User: The target is an XRE family transcriptional regulator from Anoxybacillus: MKGVVNVNDIKAIISERIKQRLKQLNLKQKDLVEQTGQSKSTINKIVNGTVTPRVDLLIPISRVLDVSIDWLVANEKEVEHGGKMEEEIINMLRQVDEKKKVRIYFIILYILVLLNDKKK
The starting binder is an antibody Fv: VH: EVQLVQSGAEVKKPGESLKISCKGSGYTFIDTAIGWVRQMPGKGLEWMGIIYPRLSTTRYSPSFQGQVTISADKSITTAYLQWSSLKASDTAMYYCARYNPPSGIQAFDLWGQGTLVTVSS VL: DIVMTQTPLSSPVTLGQPASISCRSSQSLLDDDGYTYLSWLQQRPGQPPRLLIYEVSNRFSGVPDRFSGSGAGTDFTLKISRVEAEDVGVYYCMQSSYEPPTFGGGTKVEIK

Backbone model:
Amino acid sequence: MKGVVNVNDIKAIISERIKQRLKQLNLKQKDLVEQTGQSKSTINKIVNGTVTPRVDLLIPISRVLDVSIDWLVANEKEVEHGGKMEEEIINMLRQVDEKKKVRIYFIILYILVLLNDKKK
Amino acid sequence: EVQLVQSGAEVKKPGESLKISCKGSGYTFIDTAIGWVRQMPGKGLEWMGIIYPRLSTTRYSPSFQGQVTISADKSITTAYLQWSSLKASDTAMYYCARYNPPSGIQAFDLWGQGTLVTVSS
Amino acid sequence: DIVMTQTPLSSPVTLGQPASISCRSSQSLLDDDGYTYLSWLQQRPGQPPRLLIYEVSNRFSGVPDRFSGSGAGTDFTLKISRVEAEDVGVYYCMQSSYEPPTFGGGTKVEIK
Repeated sequence: MKGVVNVNDIKAIISERIKQRLKQLNLKQKDLVEQTGQSKSTINKIVNGTVTPRVDLLIPISRVLDVSIDWLVANEKEVEHGGKMEEEIINMLRQVDEKKKVRIYFIILYILVLLNDKKK
Repeated sequence: EVQLVQSGAEVKKPGESLKISCKGSGYTFIDTAIGWVRQMPGKGLEWMGIIYPRLSTTRYSPSFQGQVTISADKSITTAYLQWSSLKASDTAMYYCARYNPPSGIQAFDLWGQGTLVTVSS
Repeated sequence: DIVMTQTPLSSPVTLGQPASISCRSSQSLLDDDGYTYLSWLQQRPGQPPRLLIYEVSNRFSGVPDRFSGSGAGTDFTLKISRVEAEDVGVYYCMQSSYEPPTFGGGTKVEIK
């Protein structure tokens, strides 16, 4: 995704994501037509970004393309890149087993409680 | 091995029902489709219809719409072609064939061995 | 329905010589998506069909390079540069640009 996407142009977003997925899967527009059972005209308009598809069309399209509807409409939570320190902590946690992660979690909670106690 | 294996030859009388099968193995069945092709004795090939198992979407040639039923069972990777009431004119070889778009090939790239159906009084 | 007309109906060929099979459609096979869904199948005696060429000119895996396809619009050709004994059989063109997909009537290649 290049730069800030205009959320008010949802049909363009859906169009680009459909095209991207078709390319990744080696599928053509005809494959969407045939598998969704929709008209060639309807699929062509959606893929070219000239109409906003209804939800009942997005469901079969998302299943053929093996993606979520949220992905098609770019309604995924942005991965918040915390500061450099947060990323380093996440990477360290990925290297420890689940039992140690549980202990670390409670240690962090305890520290946060202590830090909050200084105010009251 | 990647293959389509069809059920064996059938000898039937007019008015009887019939369901023949096509089992795909060695590949991901739900990513592909199964088409059915008729070949009457001494004649060419005729596209009857196709099923996409993922959504159970079927499409029929106008010549076969209402004459046959195409279905699939994803759990056993099998497609079916069935008649409710056979006619003598249904005597033919019936092939199933795989349509495999994710491979980049928009064509029938794998064919079953055929099922000979003979309908005579 | 799109009519696919193949010529010749029969092509007796001397071993090692070229063969050329023509397929003509009743209307252009260039689809709105810019692709031409024309394929060629071979059916050897007593065998199911097998894919030779897809999208006009792409050889399917395992098909010898003596087979080539060409054409555009309504006119398509399958060529066998040097016919071998194993090439005996019936060849079909098939279009799937428009529903229903349709086949040509077939061309029988045989050794004379």
Where do they meet?

Model: Mainly at target residues N26 to Q35, plus K40, P60 and R63, a largely helical surface. CDR-H2 covers target E34, Q35, P60 and R63, CDR-H3 lies along N26 to D31, and VL faces the lysines K28, K30 and K40. Binder residues are marked VH or VL and numbered sequentially along each chain. All structures and binding effects here are model predictions, so experiments might show something different.

User: VL D33 only grazes target K28 and Q29. Does VL D33E weaken or strengthen the association?

Model: It is predicted to strengthen it, and this mutant becomes the parent sequence, the baseline for further comparison. VL E33 rests against target K28 and Q29 and hydrogen-bonds to the backbone of Q29 and K30. The extra methylene probably brings the carboxylate within reach, outweighing the loss of the VL D31 salt bridge to target K40 and the VH Y99 hydrogen bond to target K30.

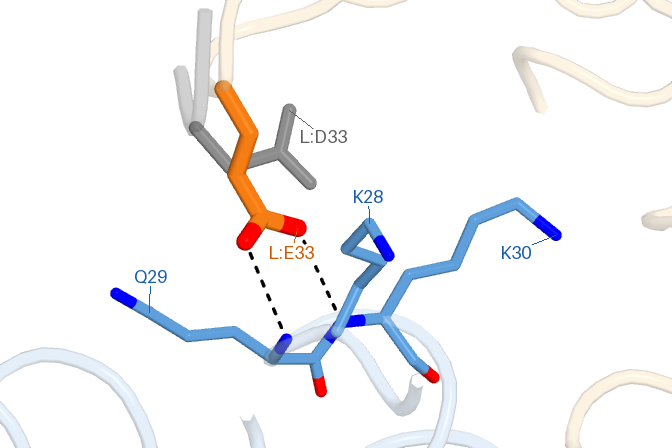
VL D33E is shown with target K28, Q29 and K30, the old side chain in gray, the new in orange and target residues in blue. Dashes in these pictures mark polar contacts in a single prediction; the text counts only contacts that most of the models share.

User: VH P101 sits against target D31. Is VH P101N likely to gain or lose affinity?

Model: It is expected to lose affinity, so the parent sequence stays. The asparagine touches target L27 and D31 and even hydrogen-bonds to D31. Proline restricts the backbone, and its shaping of CDR-H3 may be worth more than those added contacts.

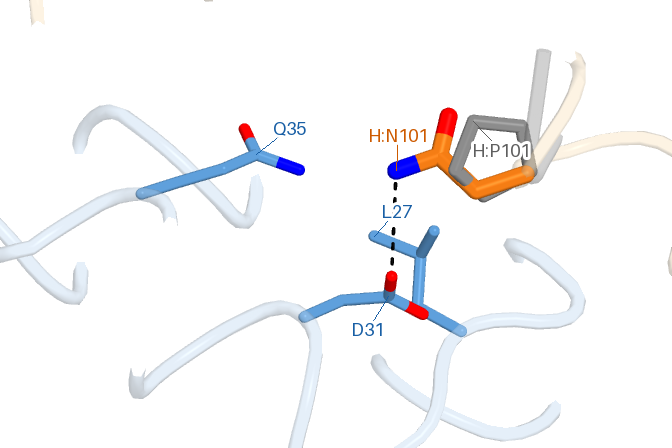
VH P101N is shown with target L27, D31 and Q35.

User: VH R59 contacts target E34, and VH P101 target D31. VL Y37 and the VL S96 backbone both meet target K30. Could VH R59N and P101A with VL Y37F and S96Y boost binding?

Model: No, predicted binding falls sharply, and the mutant is dropped. It has no reliably placed complex, so contacts cannot explain the loss, and no single replacement can be blamed.

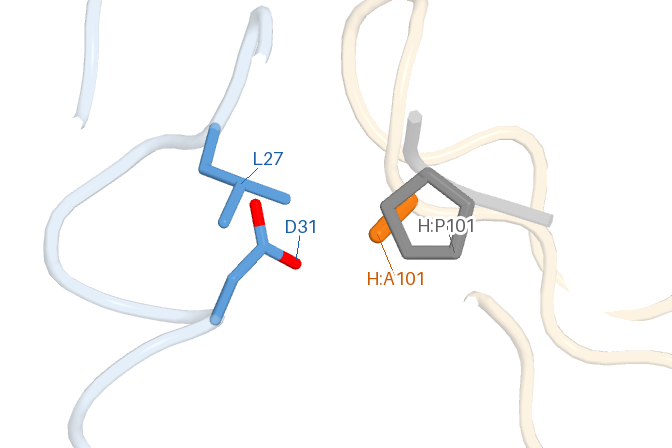
VH P101A is shown with target L27 and D31.

User: VH Y99 now only brushes target K30, D31 and E34. Could VH Y99F give a tighter hold?

Model: No, the modelled hold stays similar, and tyrosine is kept. Phenylalanine still skims target D31 and E34, suggesting that the hydroxyl contributes little in this parent sequence.

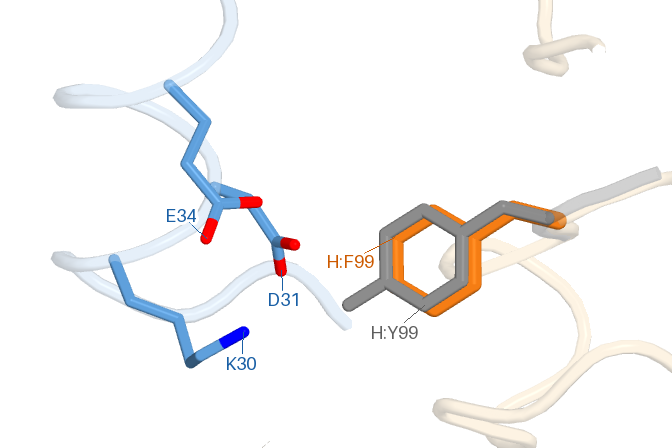
VH Y99F is shown with target K30, D31 and E34.

User: VH Y52 lies against target E34 and Q35 and hydrogen-bonds to E34, while VL D32 forms a salt bridge with target K40. Does VH Y52H with VL D32Q improve binding, or is it a liability?

Model: The pair is a serious predicted liability and is set aside. No dependable binding geometry emerges. Both replacements alter a polar contact, and this mutant alone cannot separate their effects.

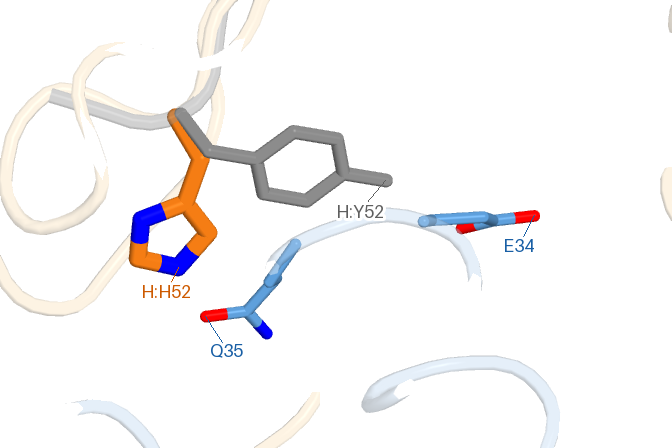
VH Y52H is overlaid on the parent's pose beside target E34 and Q35.

User: Back at VH P101, next to target D31, can you tell me whether VH P101L improves or worsens binding?

Model: It greatly worsens computed binding, so proline stays. The binder's placement becomes uncertain. With both polar asparagine and hydrophobic leucine faring worse, the position probably depends on proline's compact, constrained ring.

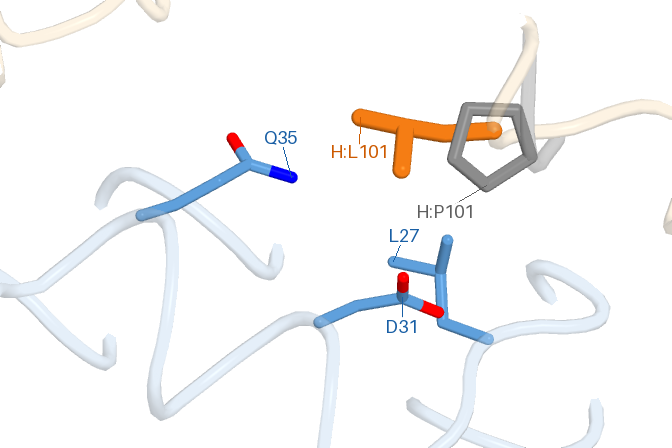
VH P101L is shown with target L27, D31 and Q35.

User: VH G104 hardly reaches target N26. Does VH G104L weaken or strengthen the association?

Model: It weakens it in the prediction and is not kept. Leucine makes fuller contact with target N26, but VH P101 loses its contact with target D31. The added bulk may shift the loop.

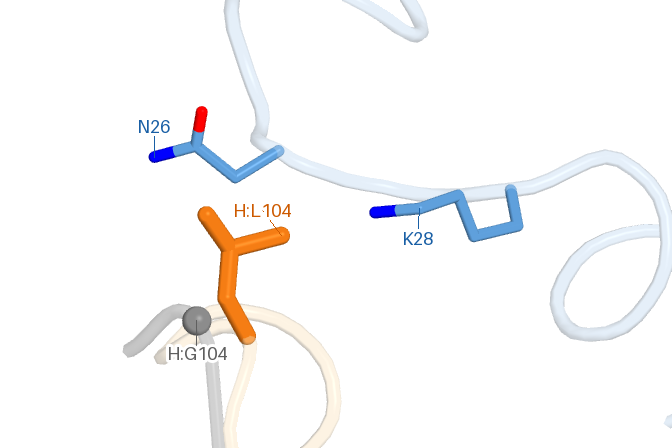
VH G104L is shown with target N26 and K28.

User: VH R54 makes glancing contact with target R63 and V64. Is VH R54W likely to gain or lose affinity?

Model: It is expected to lose a great deal, and arginine remains. There is no trustworthy pose to explain why, though a bulky, uncharged ring may fit poorly where a flexible, charged chain sits.

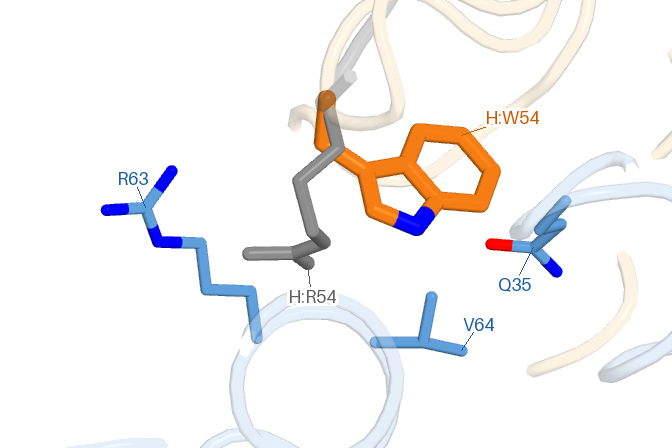
VH R54W is overlaid on the parent's pose beside target Q35, R63 and V64.

User: Could VH Y52H alone, changing the tyrosine that meets target E34 and Q35, give a tighter hold?

Model: No, the predicted hold is far looser, and the parent sequence stands. The complex is again poorly defined, so this replacement is damaging even without VL D32Q. Histidine is probably too short to reproduce tyrosine's hydrogen bond to target E34, and it offers less packing surface.

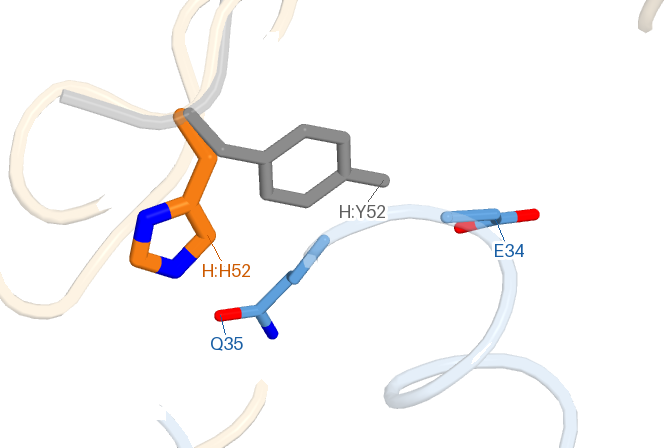
The single replacement VH Y52H is overlaid on the parent's pose beside target E34 and Q35.

User: VH P102 touches target L27, and its backbone hydrogen-bonds to target N26. The VL S96 backbone bonds to target K30. Does VH P102R with VL S96N improve binding, or is it a liability?

Model: It greatly improves predicted binding, and this mutant becomes the parent sequence. Both backbone bonds persist. VH R102 lies along target L25 and L27 and adds a hydrogen bond to the backbone of target V64. Arginine's long aliphatic stem and polar tip plausibly suit that spot, although the gain belongs to the two replacements together.

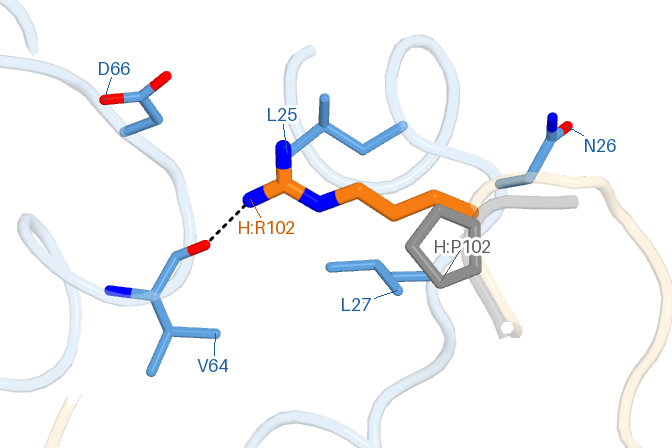
VH P102R is shown with target L25, N26, L27, V64 and D66.

User: VH D31 and P53 have no lasting target contact, VL Y35 leans on target K28, and the VL N96 backbone bonds to target K30. Could VH D31N and P53L with VL Y35D and N96H boost binding?

Model: Yes, a boost is predicted, and all four enter the parent sequence. VL D35 forms a salt bridge with target K28, VL H96 keeps the backbone bond, and VH N31 and L53 still make no steady contact. Nearby, VH R54 gains contact with target V64 and D66, and VH L55 with target V64, while VH P101 and Q106 lose their links to target D31. Charge pairing and a resettled CDR-H2 may both help, but neither is isolated.

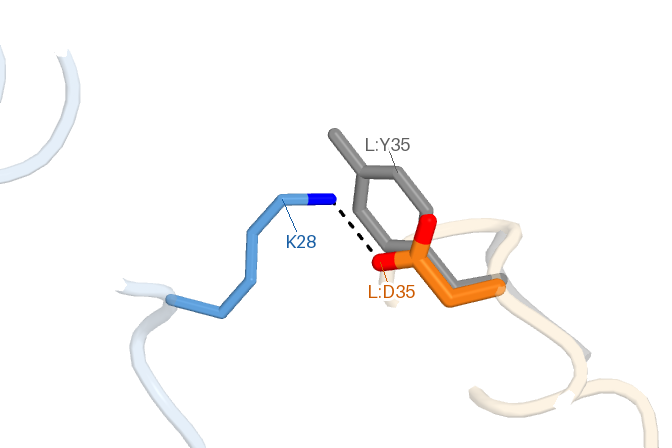
VL Y35D is shown with target K28.

User: VH Y52 hydrogen-bonds to target E34, and VH T57 to the target Q35 backbone. VL D35 pairs with target K28, and VL Y98 has no stable contact. Do VH Y52E and T57Y with VL D35W and Y98D improve or worsen binding?

Model: They severely worsen modelled binding and are discarded. No credible pose remains. Placing an acid beside target E34 and removing the salt bridge to target K28 are both plausible costs, though the four effects cannot be untangled.

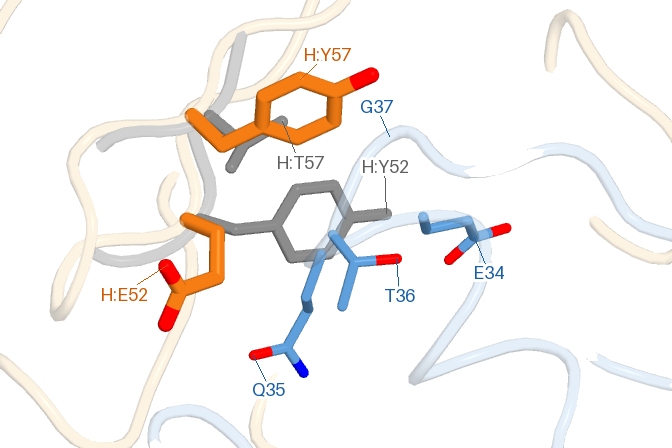
VH T57Y and Y52E are overlaid on the parent's pose beside target E34, Q35, T36 and G37.

User: VL Y37 rests against target K30. Is VL Y37D likely to gain or lose affinity?

Model: It is expected to lose affinity, so tyrosine stays. The aspartate forms salt bridges with target K28 and K30, VL D31 gains one with target K28, and VL D35 packs against that lysine too. These gains do not explain the result. Perhaps extra ion pairs in an already acidic loop cannot repay the lost aromatic packing and the cost of desolvating another charge.

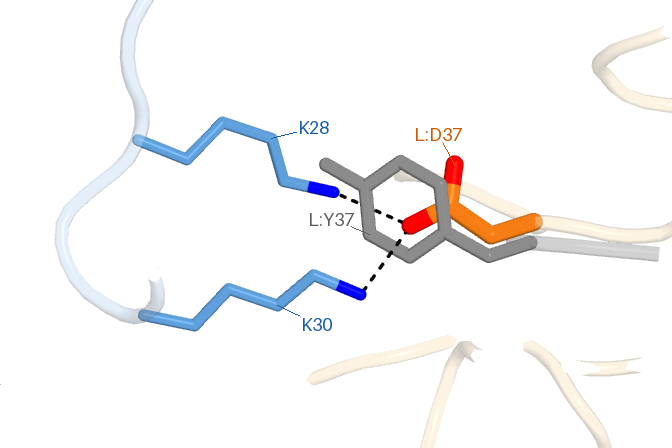
VL Y37D is shown with target K28 and K30.

User: VH L55 covers target P60, R63 and V64, VH R59 touches target E34, and VH R102 engages target L25, N26 and V64. VL D31 grazes target K30. Could VH L55V, R59N and R102S with VL D31R boost binding?

Model: No, computed binding drops steeply, and the parent sequence is unchanged. The arrangement is too uncertain to read contacts from. Shortening three contacting side chains while adding a positive charge near the target's lysines could hurt in several ways.

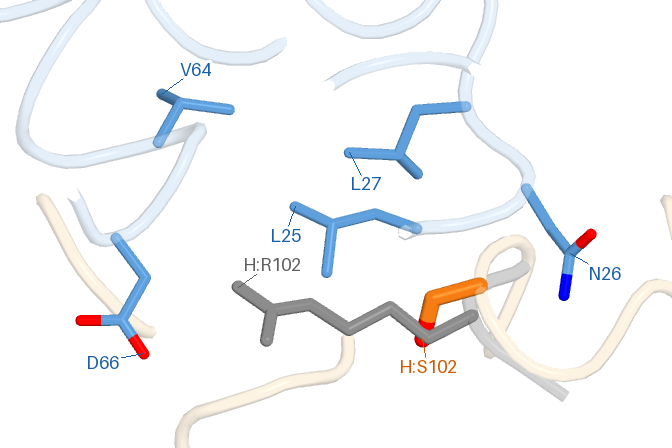
VH R102S is overlaid on the parent's pose beside target L25, N26, L27, V64 and D66.

User: VH R59 meets target E34, VH Y99 skims target D31, VH G104 skims target N26, and VL D35 pairs with target K28. Could VH R59K, Y99R and G104V with VL D35R give a tighter hold?

Model: No, the predicted hold is looser, and none is kept. VH K59 only brushes target V33, E34 and G37, as VH V104 does target N26. VH R99 forms salt bridges with target D31 and E34 but sits near target K30, while VL R35 presses against target K28. The VH S103 backbone gains a hydrogen bond to target N26, but VH R102 and Q106 lose their bonds to the target backbone, and VH P101 leaves target L27. Repulsion from the lysines and a disturbed CDR-H3 may together outweigh the gains.

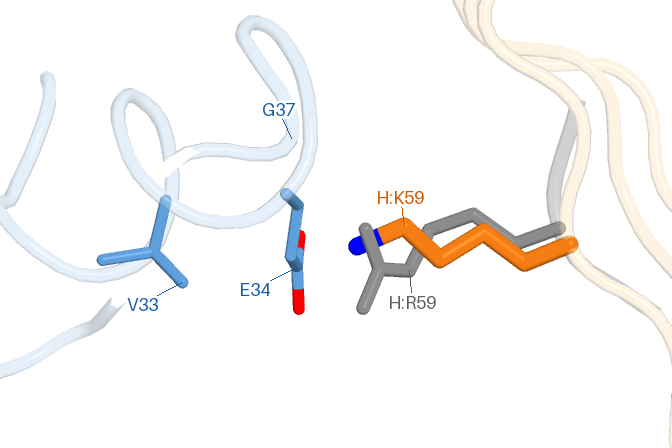
VH R59K is shown with target V33, E34 and G37, with the old binder overlaid on the new pose.

User: VH R59 lies against target E34. Does VH R59S alone improve binding, or is it a liability?

Model: Neither, it is predicted to be neutral, and arginine is retained. Serine makes no persistent target contact, which suggests that this contact with target E34 is dispensable.

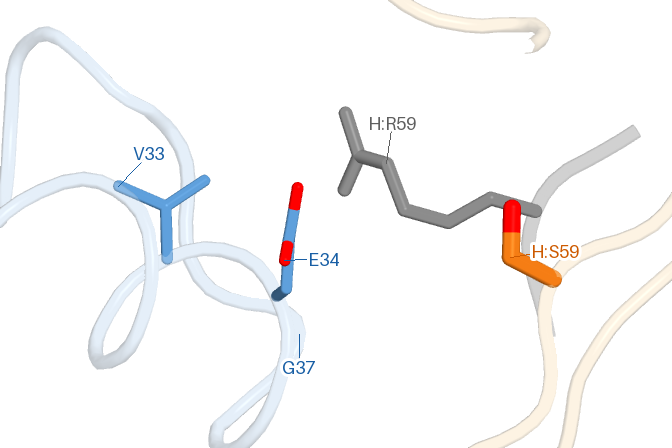
VH R59S is shown with target V33, E34 and G37.

User: Which design comes out best overall?

Model: The current parent sequence, with VH D31N, P53L and P102R and VL D33E, Y35D and S96H. It is predicted to bind far better than the start, with a confidently modelled interface.
Its sequence is: VH: EVQLVQSGAEVKKPGESLKISCKGSGYTFINTAIGWVRQMPGKGLEWMGIIYLRLSTTRYSPSFQGQVTISADKSITTAYLQWSSLKASDTAMYYCARYNPRSGIQAFDLWGQGTLVTVSS VL: DIVMTQTPLSSPVTLGQPASISCRSSQSLLDDEGDTYLSWLQQRPGQPPRLLIYEVSNRFSGVPDRFSGSGAGTDFTLKISRVEAEDVGVYYCMQHSYEPPTFGGGTKVEIK

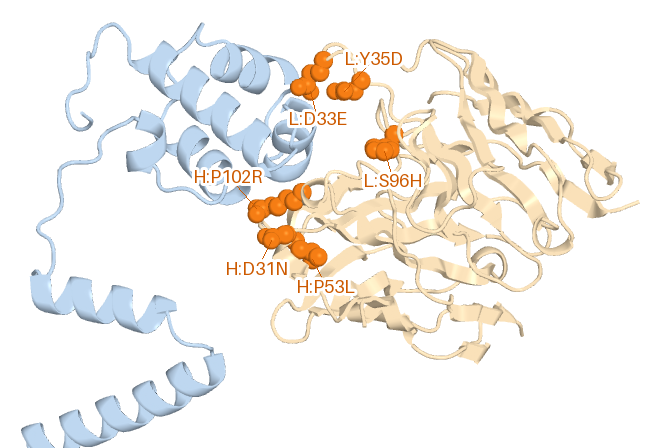
The whole final complex is shown with the target in pale blue, the binder in pale orange and side chains that differ from the start as orange spheres.

User: What does this target want from a binder?

Model: The predictions favor well-placed acids in CDR-L1: VL E33 reaching the backbone of target Q29 and K30, VL D35 pairing with target K28, and VL D32 with target K40. Of these, only VL E33 shows its benefit in isolation. Beside target K30, they prefer tyrosine to aspartate at VL 37, while VL 96 bonds through its backbone as serine, asparagine or histidine.

In VH, they favor tyrosine at 52 against target E34 and Q35, arginine at 54, which ends up salt-bridged to target D66, proline at 101 and glycine at 104. The best design also has VH R102 spanning target L25 and V64, hydrophobic VH L55 over target P60, R63 and V64, and polar VH T57 and Q106 bonding to the target backbone. VH 59 tolerates serine, and VH 99 phenylalanine.

The predictions argue against leucine at VH 101 or 104, histidine at VH 52, tryptophan at VH 54 and, more tentatively, positive charges facing the target's lysines. Extra hydrogen bonds or salt bridges need not improve predicted binding when they cost a loop-shaping residue or a well-packed ring.